# Nanobody mutations at a mixed polar and nonpolar site on a plant oxidoreductase

The site on this NADP-dependent oxidoreductase domain-containing protein from Mesangiospermae posed a problem of mixed chemistry. Nonpolar side chains lay among charged residues and loop backbone, so a binder had to cover the former without leaving buried polar groups unpaired. All structures and binding changes described here were computational predictions, not experimental observations.

Target sequence: ALYQSEEPLGAAIADALRAGAIRSRDELFITSKLWCSDAHPHLVLSALQKTLRNLQLEYLDLYLVHWPVSTRPGKYELPPAKEDLLPIDMSEVWRAMEECHALGLTKSIGVSNLSSKKLETLLSVAKIPPAVNQVEVNPLWQQQKLREFCVAKGIQVCAYSPLGAKGTHWGQNWVMDCGVLKEIAAAKGKTLAQICLRWVYEQGDCVLVKSFNEERMVENLDILDWELSDEDKHKIGQIPQRKGFPGYDFVSDDGPYKSTEELWDGEIK

Starting nanobody: QVQLVETGGGLVQPGGSLRLSCTASGFHPFSRLMTWYRQAPGKQRELVAVIDIISGKTNYTDSVRGRFTISRDNTKNMVYLQMNSLKPEDTAVYYCNVPLSSSWGQGTQVTVSS

The predicted pose of the binder on its target:
Amino acid sequence: ALYQSEEPLGAAIADALRAGAIRSRDELFITSKLWCSDAHPHLVLSALQKTLRNLQLEYLDLYLVHWPVSTRPGKYELPPAKEDLLPIDMSEVWRAMEECHALGLTKSIGVSNLSSKKLETLLSVAKIPPAVNQVEVNPLWQQQKLREFCVAKGIQVCAYSPLGAKGTHWGQNWVMDCGVLKEIAAAKGKTLAQICLRWVYEQGDCVLVKSFNEERMVENLDILDWELSDEDKHKIGQIPQRKGFPGYDFVSDDGPYKSTEELWDGEIK
Amino acid sequence: QVQLVETGGGLVQPGGSLRLSCTASGFHPFSRLMTWYRQAPGKQRELVAVIDIISGKTNYTDSVRGRFTISRDNTKNMVYLQMNSLKPEDTAVYYCNVPLSSSWGQGTQVTVSS
């Protein structure tokens, strides 16, 4: 189920190349992620090869370990069943990711949803450090400590949900209701979305809304020819913080993480 | 694709200085960090310095903090590593890198000998 969008996307990419809308594959930056049920050392290569077949590509630009959690092989239900949650052998999964890179199947490898503590552990055994840690970053979940850790280790932060928890089941989006952001947007004559994306950009994070068209989205939203003032940045820095994606689907009494606190190693508040 | 070329290495006496340069072409829009690594004979590459080319924030490994300075010139797509108070332990091949780069250049040799 998780990978089912890959075949339609692959067909669209092939059509765009045939029609000349994209001159060559190297104009594209294609990212995909290793799902938890394939996060076992012996399954990583075959999962990447399946992704490449579904996308009709010879290589990815970036392949990420999706979560620091494994689930029972062959189970692709979303959300995963709680009884299927397993501890990840990150050291050996990463070794398999390094092998995929050595084979030329992906140009870069990285992770998603890793805390500073989990990154530090990974770095202690990695021969190729992760290029990316893709995590939630927006004005209501700024992650200054994690971002500083990543920069210090040469790991690029890529922000998912830069506009907040848009599309929550009940329509709740704390970013869109934030008075501080509304005031800054009004004063600068910009939209809330523009303020949020510019802020993420100014933090040095890559802005990622979906895995392969970030550059065009940034240009289309017109966020590159203006800047936030020091006062704007200070006000944004004071916004009360609340994580939009705490990862409840990966928490259970019988699984590897008994709480979101354990999943994030305390980087949840 | 990003292509990175390092220059500025050489032989220097302990206590001396060198300035390394890194020219980047085909800069990748997703990667905003530029880094310097070094590799001494028989050792793994180690991170030396990092700069966020947008915010200007920097960081250094402990062994060079206070002696090395990473800086940028965005108008020339260049990153520099100013190395002061050089020690024999700084002898290595120095590489610049972008985290999403799929390859390393040839690097530039720095040799500090008494």
């Amino acid at each position: 189920a998780l990978y089912q969008s890959e075949e339609p996307l692959g067909a669209a990419i092939a059509d765009a190349l045939r029609a000349g809308a994209i001159r060559s594959r190297d104009e594209l930056f294609i990212t995909s992620k290793l799902w938890c049920s394939d996060a076992h050392p012996h399954l990583v290569l075959s999962a990447l090869q399946k992704t490449l077949r579904n996308l009709q590509l010879e290589y990815l630009d970036l392949y990420l370990v999706h979560w620091p959690v494994s689930t029972r092989p062959g189970k692709y239900e979303l959300p995963p069943a709680k009884e299927d949650l397993l501890p990840i052998d990150m050291s050996e999964v990463w070794r398999a990711m390094e092998e995929c890179h050595a084979l030329g199947l992906t140009k870069s490898i990285g992770v998603s949803n890793l805390s500073s503590k989990k990154l530090e552990t990974l770095l202690s055994v990695a021969k190729i450090p992760p290029a990316v840690n893709q995590v939630e970053v927006n004005p209501l979940w700024q992650q200054q400590k994690l971002r500083e850790f990543c920069v210090a280790k040469g790991i690029q932060v890529c922000a998912y949900s830069p506009l907040g928890a848009k599309g929550t089941h009940w329509g709740q989006n704390w970013v869109m209701d934030c008075g501080v952001l509304k005031e800054i947007a009004a004063a600068k004559g910009k939209t809330l979305a523009q303020i949020c994306l510019r802020w993420v950009y100014e933090q040095g994070d890559c802005v990622l809304v979906k895995s392969f068209n970030e550059e065009r989205m940034v240009e289309n939203l017109d966020i590159l020819d203006w800047e936030l003032s020091d006062e704007d940045k200070h006000k944004i820095g004071q916004i009360p913080q609340r994580k939009g994606f705490p990862g409840y689907d990966f928490v259970s009494d019988d699984g590897p993480y008994k709480s979101t606190e354990e999943l994030w190693d305390g980087e949840i508040k | 694709q990003v292509q990175l070329v390092e220059t500025g290495g050489g032989l220097v006496q302990p206590g001396g200085s060198l300035r390394l340069s890194c020219t980047a072409s085909g800069f990748h829009p997703f990667s905003r960090l530029m880094t310097w690594y070094r590799q001494a004979p028989g050792k793994q590459r180690e991170l030396v310095a990092v700069i966020d080319i947008i915010s200007g924030k920097t960081n250094y490994t402990d062994s060079v903090r206070g002696r090395f300075t990473i800086s940028r010139d965005n108008t020339k797509n260049m990153v520099y590593l100013q190395m002061n108070s050089l020690k024999p332990e700084d002898t290595a091949v120095y590489y610049c890198n972008v985290p999403l780069s799929s390859s390393w250049g040839q690097g530039t040799q720095v040799t500090v000998s008494s």

Residues were numbered sequentially along each chain, not by an antibody scheme. Each variant was compared with the parent sequence, the best design at that point.

## p.Asn59Gln

Binder Asn59, in the second complementarity-determining region (CDR2), rested against target Ala152. Glutamine left predicted affinity essentially unchanged and was not retained. The longer amide met the same helical residue and found no new partner.

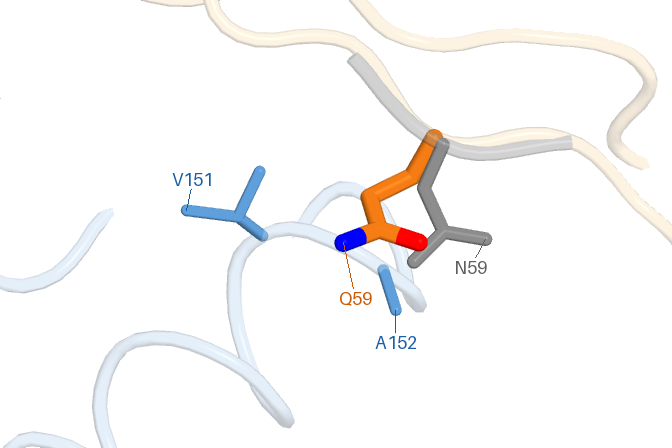
The p.Asn59Gln mutation beside target Val151 and Ala152, with the old side chain gray, the new one orange and target residues blue. Only one of the repeated predictions is pictured each time, with dashes for its possible hydrogen bonds; the text counts only contacts that most of the models share.

## p.Leu33Asn

Leu33 in CDR1 lay against target Val151, Gly154 and Ile155, and its backbone hydrogen-bonded to Gln156. Asparagine was predicted to impair binding severely and was discarded. No reliable binding mode emerged, possibly because a polar amide suited this nonpolar patch poorly.

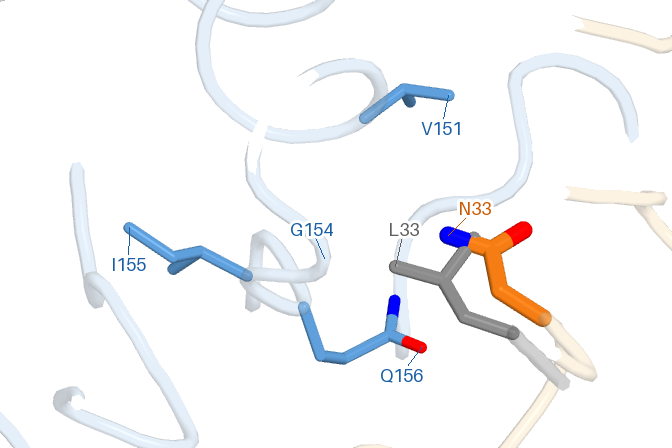
The p.Leu33Asn mutation with target Val151, Gly154, Ile155 and Gln156.

## p.Val50Met

Val50 in CDR2 contacted target Val151. Predicted affinity decreased sharply with methionine, so valine stayed. The variant could not be placed with confidence; a longer side chain may have lacked room against the target helix.

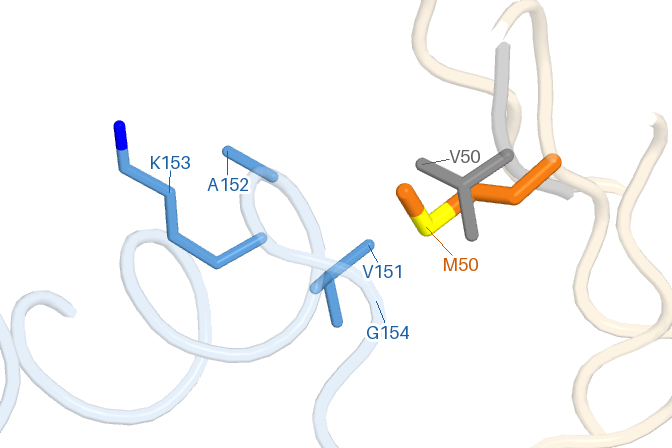
The p.Val50Met mutation with target Val151, Ala152, Lys153 and Gly154.

## p.Leu33Arg

Arginine replaced the CDR1 leucine that covered target Val151, Gly154 and Ile155. The mutation was predicted to impair binding greatly and was dropped. The geometry of the complex was uncertain, but burying a long, charged side chain on this patch would probably have been costly.

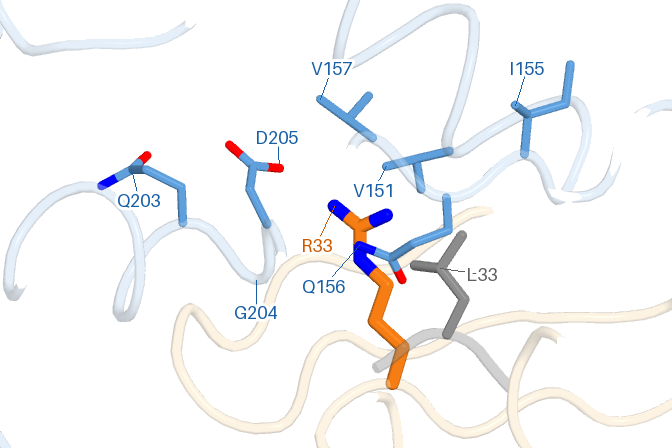
The p.Leu33Arg mutation with target residues including Val151, Ile155, Gln156 and Asp205.

## p.Pro99Tyr

Pro99 in CDR3 only grazed target Ser108, Ala131 and Gly154. Tyrosine caused a large decrease in predicted affinity, and proline was kept. No dependable arrangement of the complex was obtained. The aromatic ring may have crowded the interface, or the loop may have needed proline's constraint.

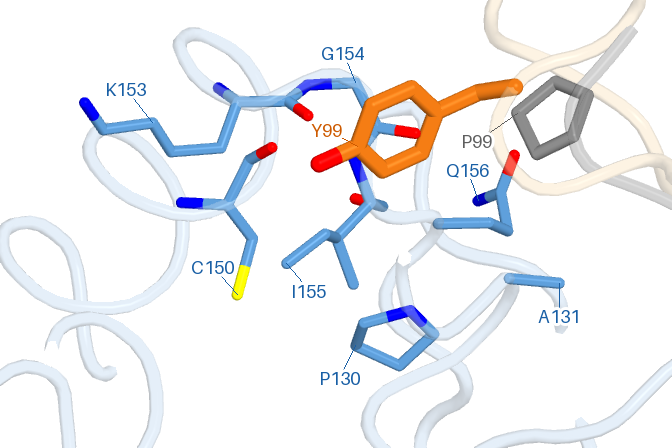
The p.Pro99Tyr variant laid onto the parent's pose, with target residues including Ala131, Gly154 and Gln156.

## p.Ser101Pro

Ser101 in CDR3 made marginal contact with target Ser108. Proline was predicted to improve binding, and this variant became the parent sequence.

Proline itself scarcely reached Ser108, but neighboring contacts changed. The backbone hydrogen bond to target Ser108 passed from binder Leu100 to Ser102, while target Gln156 gained packing from binder Leu100 and a bond from the Phe30 backbone. Binder Arg32 and Ser102 lost packing against target Tyr201 and Lys107, respectively. The benefit therefore probably arose from the shape of the loop.

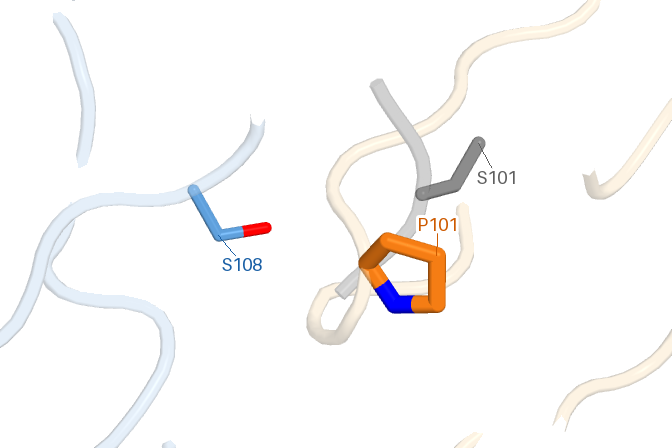
The p.Ser101Pro mutation beside target Ser108.

## p.Leu100Trp

Leu100 in CDR3 sat among target Phe29, Leu62, Val132 and Gln156. With tryptophan, predicted affinity decreased markedly, so leucine remained. The indole kept those partners and added Ala131 and Cys206, but hydrogen bonds from binder Phe30 to target Gln156 and from binder Arg32 to target Asp205 disappeared. Accommodating the larger ring may have disturbed CDR1.

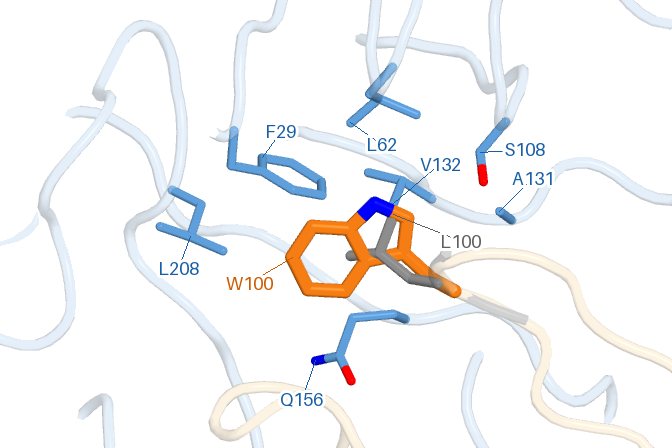
The p.Leu100Trp mutation with target residues including Phe29, Leu62, Val132 and Gln156.

## p.Phe30Leu

Phe30 in CDR1 leaned on target Phe29 and bonded through its backbone to Gln156. Leucine increased predicted affinity and joined p.Ser101Pro in the parent sequence. Both interactions persisted, and binder Arg32 regained contact with target Tyr201. The smaller nonpolar side chain may have let CDR1 settle more closely.

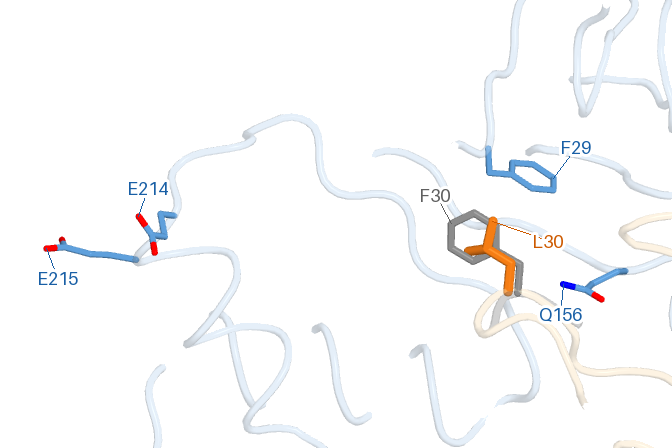
The p.Phe30Leu mutation with target Phe29, Gln156, Glu214 and Glu215.

## p.Pro101Ser

Pro101 in CDR3, which by now touched target Phe29, was returned to serine. The reversion was predicted to impair binding strongly, and proline stayed.

Serine only brushed target Ser108. Backbone hydrogen bonds to target Gln156 and Ser108 reverted from binder Leu30 and Ser102 to Leu33 and Leu100, and Leu100 no longer packed against Gln156. This reversal supported the inference that proline organized contacts beyond its own.

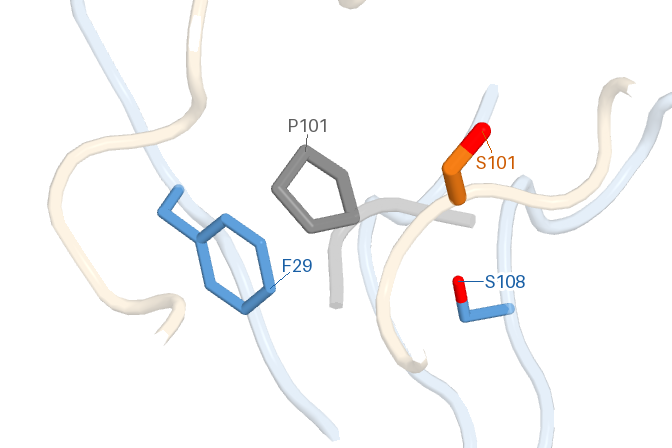
The p.Pro101Ser mutation with target Phe29 and Ser108.

## p.Leu33Phe

In the current parent sequence, CDR1 Leu33 contacted target Gly154, Ile155 and Gln156. Phenylalanine decreased predicted affinity substantially and was not adopted. The ring additionally reached target Val151, but binder Arg32 lost its hydrogen bonds to target Gln156 and Asp205 and its contact with Tyr201. Nonpolar character alone appeared insufficient, as the extra bulk probably displaced the neighboring arginine.

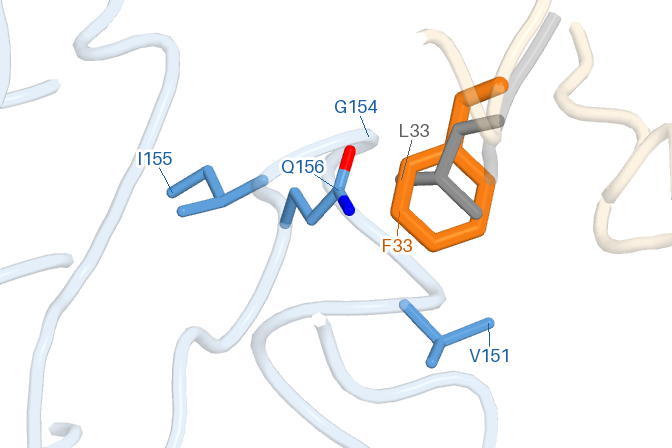
The p.Leu33Phe mutation with target Val151, Gly154, Ile155 and Gln156.

## p.Leu33Pro

The same binder leucine, adjoining target Gly154, Ile155 and Gln156, was changed to proline. Predicted affinity decreased steeply, and the parent sequence stood. The binder shifted and proline made no stable target contact. Binder Leu30 lost its bond to target Gln156, and binder Arg32 its packing against target Tyr201 and Gly204. Proline probably lacked leucine's reach and may have distorted the backbone.

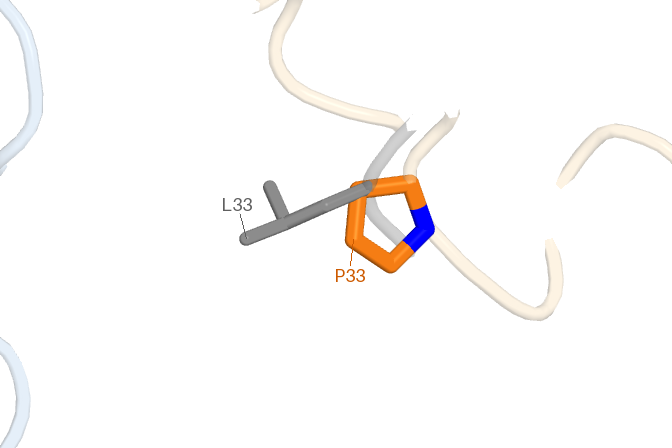
The p.Leu33Pro mutation with the old binder laid onto the new pose and no target residue near enough to draw.

## p.Asn59Tyr

Tyrosine replaced CDR2 Asn59, which bordered target Ala152. Binding was predicted to remain about the same, so asparagine was kept. The ring covered both Val151 and Ala152, and binder Val50 reached target Gly154, while binder Arg32 lost contact with target Tyr201. As with glutamine, the position seemed to tolerate added size without rewarding it.

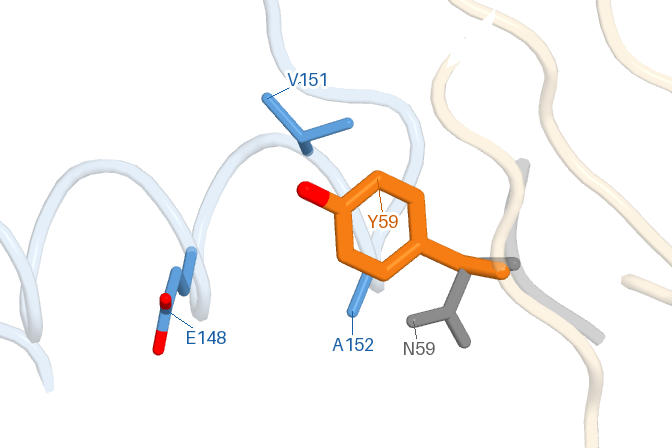
The p.Asn59Tyr mutation with target Glu148, Val151 and Ala152.

## p.Ile54Val

Ile54 in CDR2 lay against target Tyr201. Valine had no appreciable effect on predicted affinity and was not carried forward. The shorter side chain almost lost touch with Tyr201, suggesting that this contact contributed little.

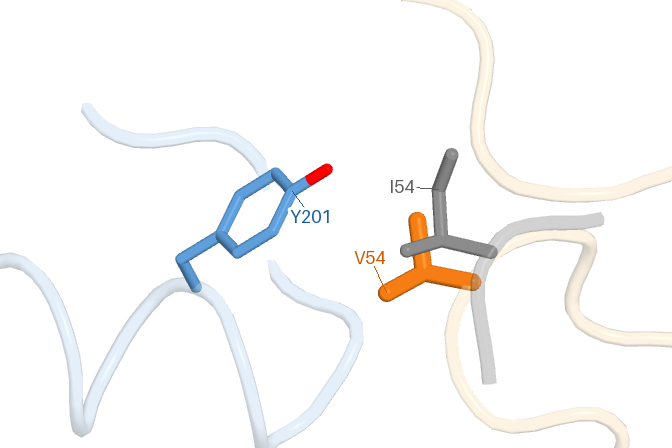
The p.Ile54Val mutation beside target Tyr201.

## p.Asp52Asn

Asp52 in CDR2 had only slight contact with target Gly204. Asparagine was predicted to improve binding greatly and entered the parent sequence.

The new amide packed against Gly204 and hydrogen-bonded to its backbone, while binder Pro99 lost contact with target Ala131. Unlike charged aspartate, asparagine can donate a side-chain hydrogen bond to a backbone carbonyl, and it is less costly to bury. Both properties plausibly helped, as might removing a negative charge near target Asp205.

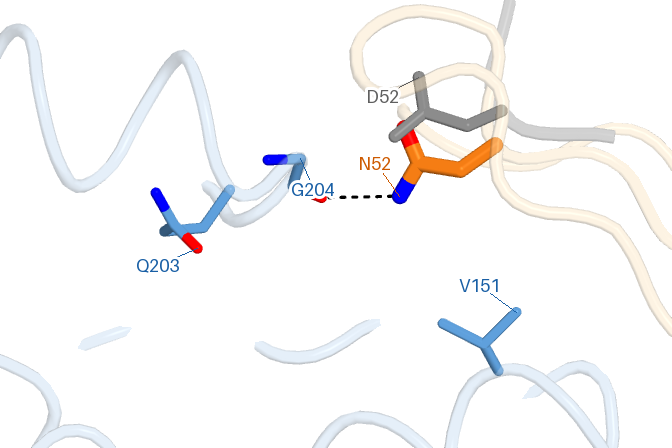
The p.Asp52Asn mutation with target Val151, Gln203 and Gly204.

## p.Ser55Thr

Ser55 in CDR2 skimmed target Glu202, Gln203 and Gly204. Predicted affinity held roughly steady with threonine, and serine remained. Threonine contacted Gln203, but binder Asn52 lost its packing against target Gly204, so the two effects may have offset each other.

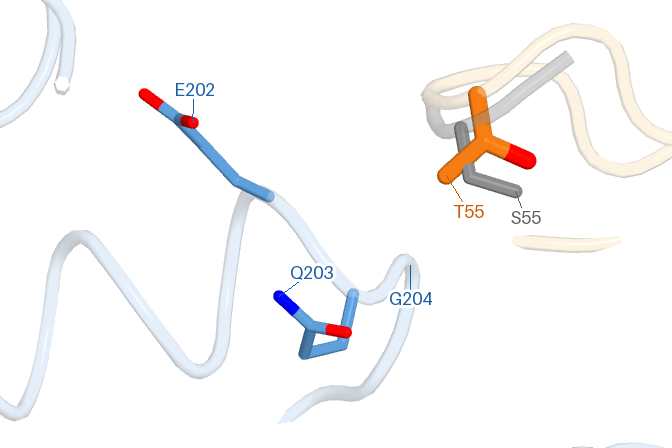
The p.Ser55Thr mutation with target Glu202, Gln203 and Gly204.

## p.Phe30Leu + p.Asp52Asn + p.Ser101Pro

The best design combined these three mutations. Its predicted binding was far better than that of the starting nanobody, and its interface was modelled with confidence.

Final sequence: QVQLVETGGGLVQPGGSLRLSCTASGFHPLSRLMTWYRQAPGKQRELVAVINIISGKTNYTDSVRGRFTISRDNTKNMVYLQMNSLKPEDTAVYYCNVPLPSSWGQGTQVTVSS

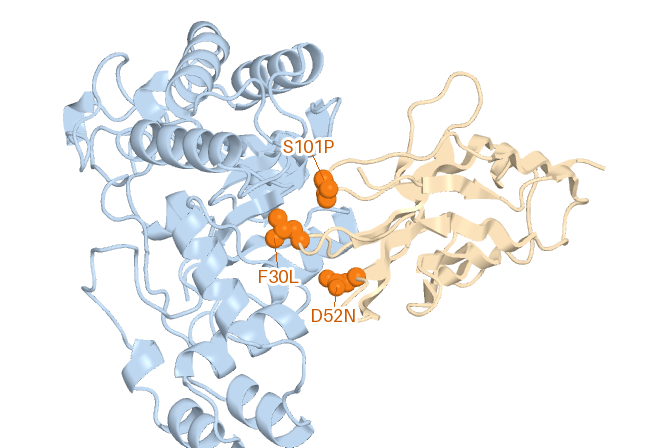
The final complex, with the target pale blue, the binder pale orange and the side chains of p.Phe30Leu + p.Asp52Asn + p.Ser101Pro as orange spheres.

The predictions favored moderately sized aliphatic side chains on the target's nonpolar patches: binder Leu30 on target Phe29, Leu100 among Phe29, Leu62 and Val132, Leu33 against Val151, Gly154 and Ile155, and Val50 on Val151. They also favored a neutral hydrogen-bond donor at binder position 52, facing the target Gly204 backbone, and prolines at CDR3 positions 99 and 101. Binder Arg32 was never mutated, but its bonds to target Gln156 and Asp205 appeared worth preserving.

The substitutions tried at binder positions 54, 55 and 59 made little difference. The predictions argued against polar, charged, aromatic or proline replacements for Leu33, a negative charge at position 52, and bulkier residues at positions 50, 99 and 100. Larger rings at positions 33 and 100 touched more of the target, but hydrogen bonds were lost elsewhere and predicted affinity decreased.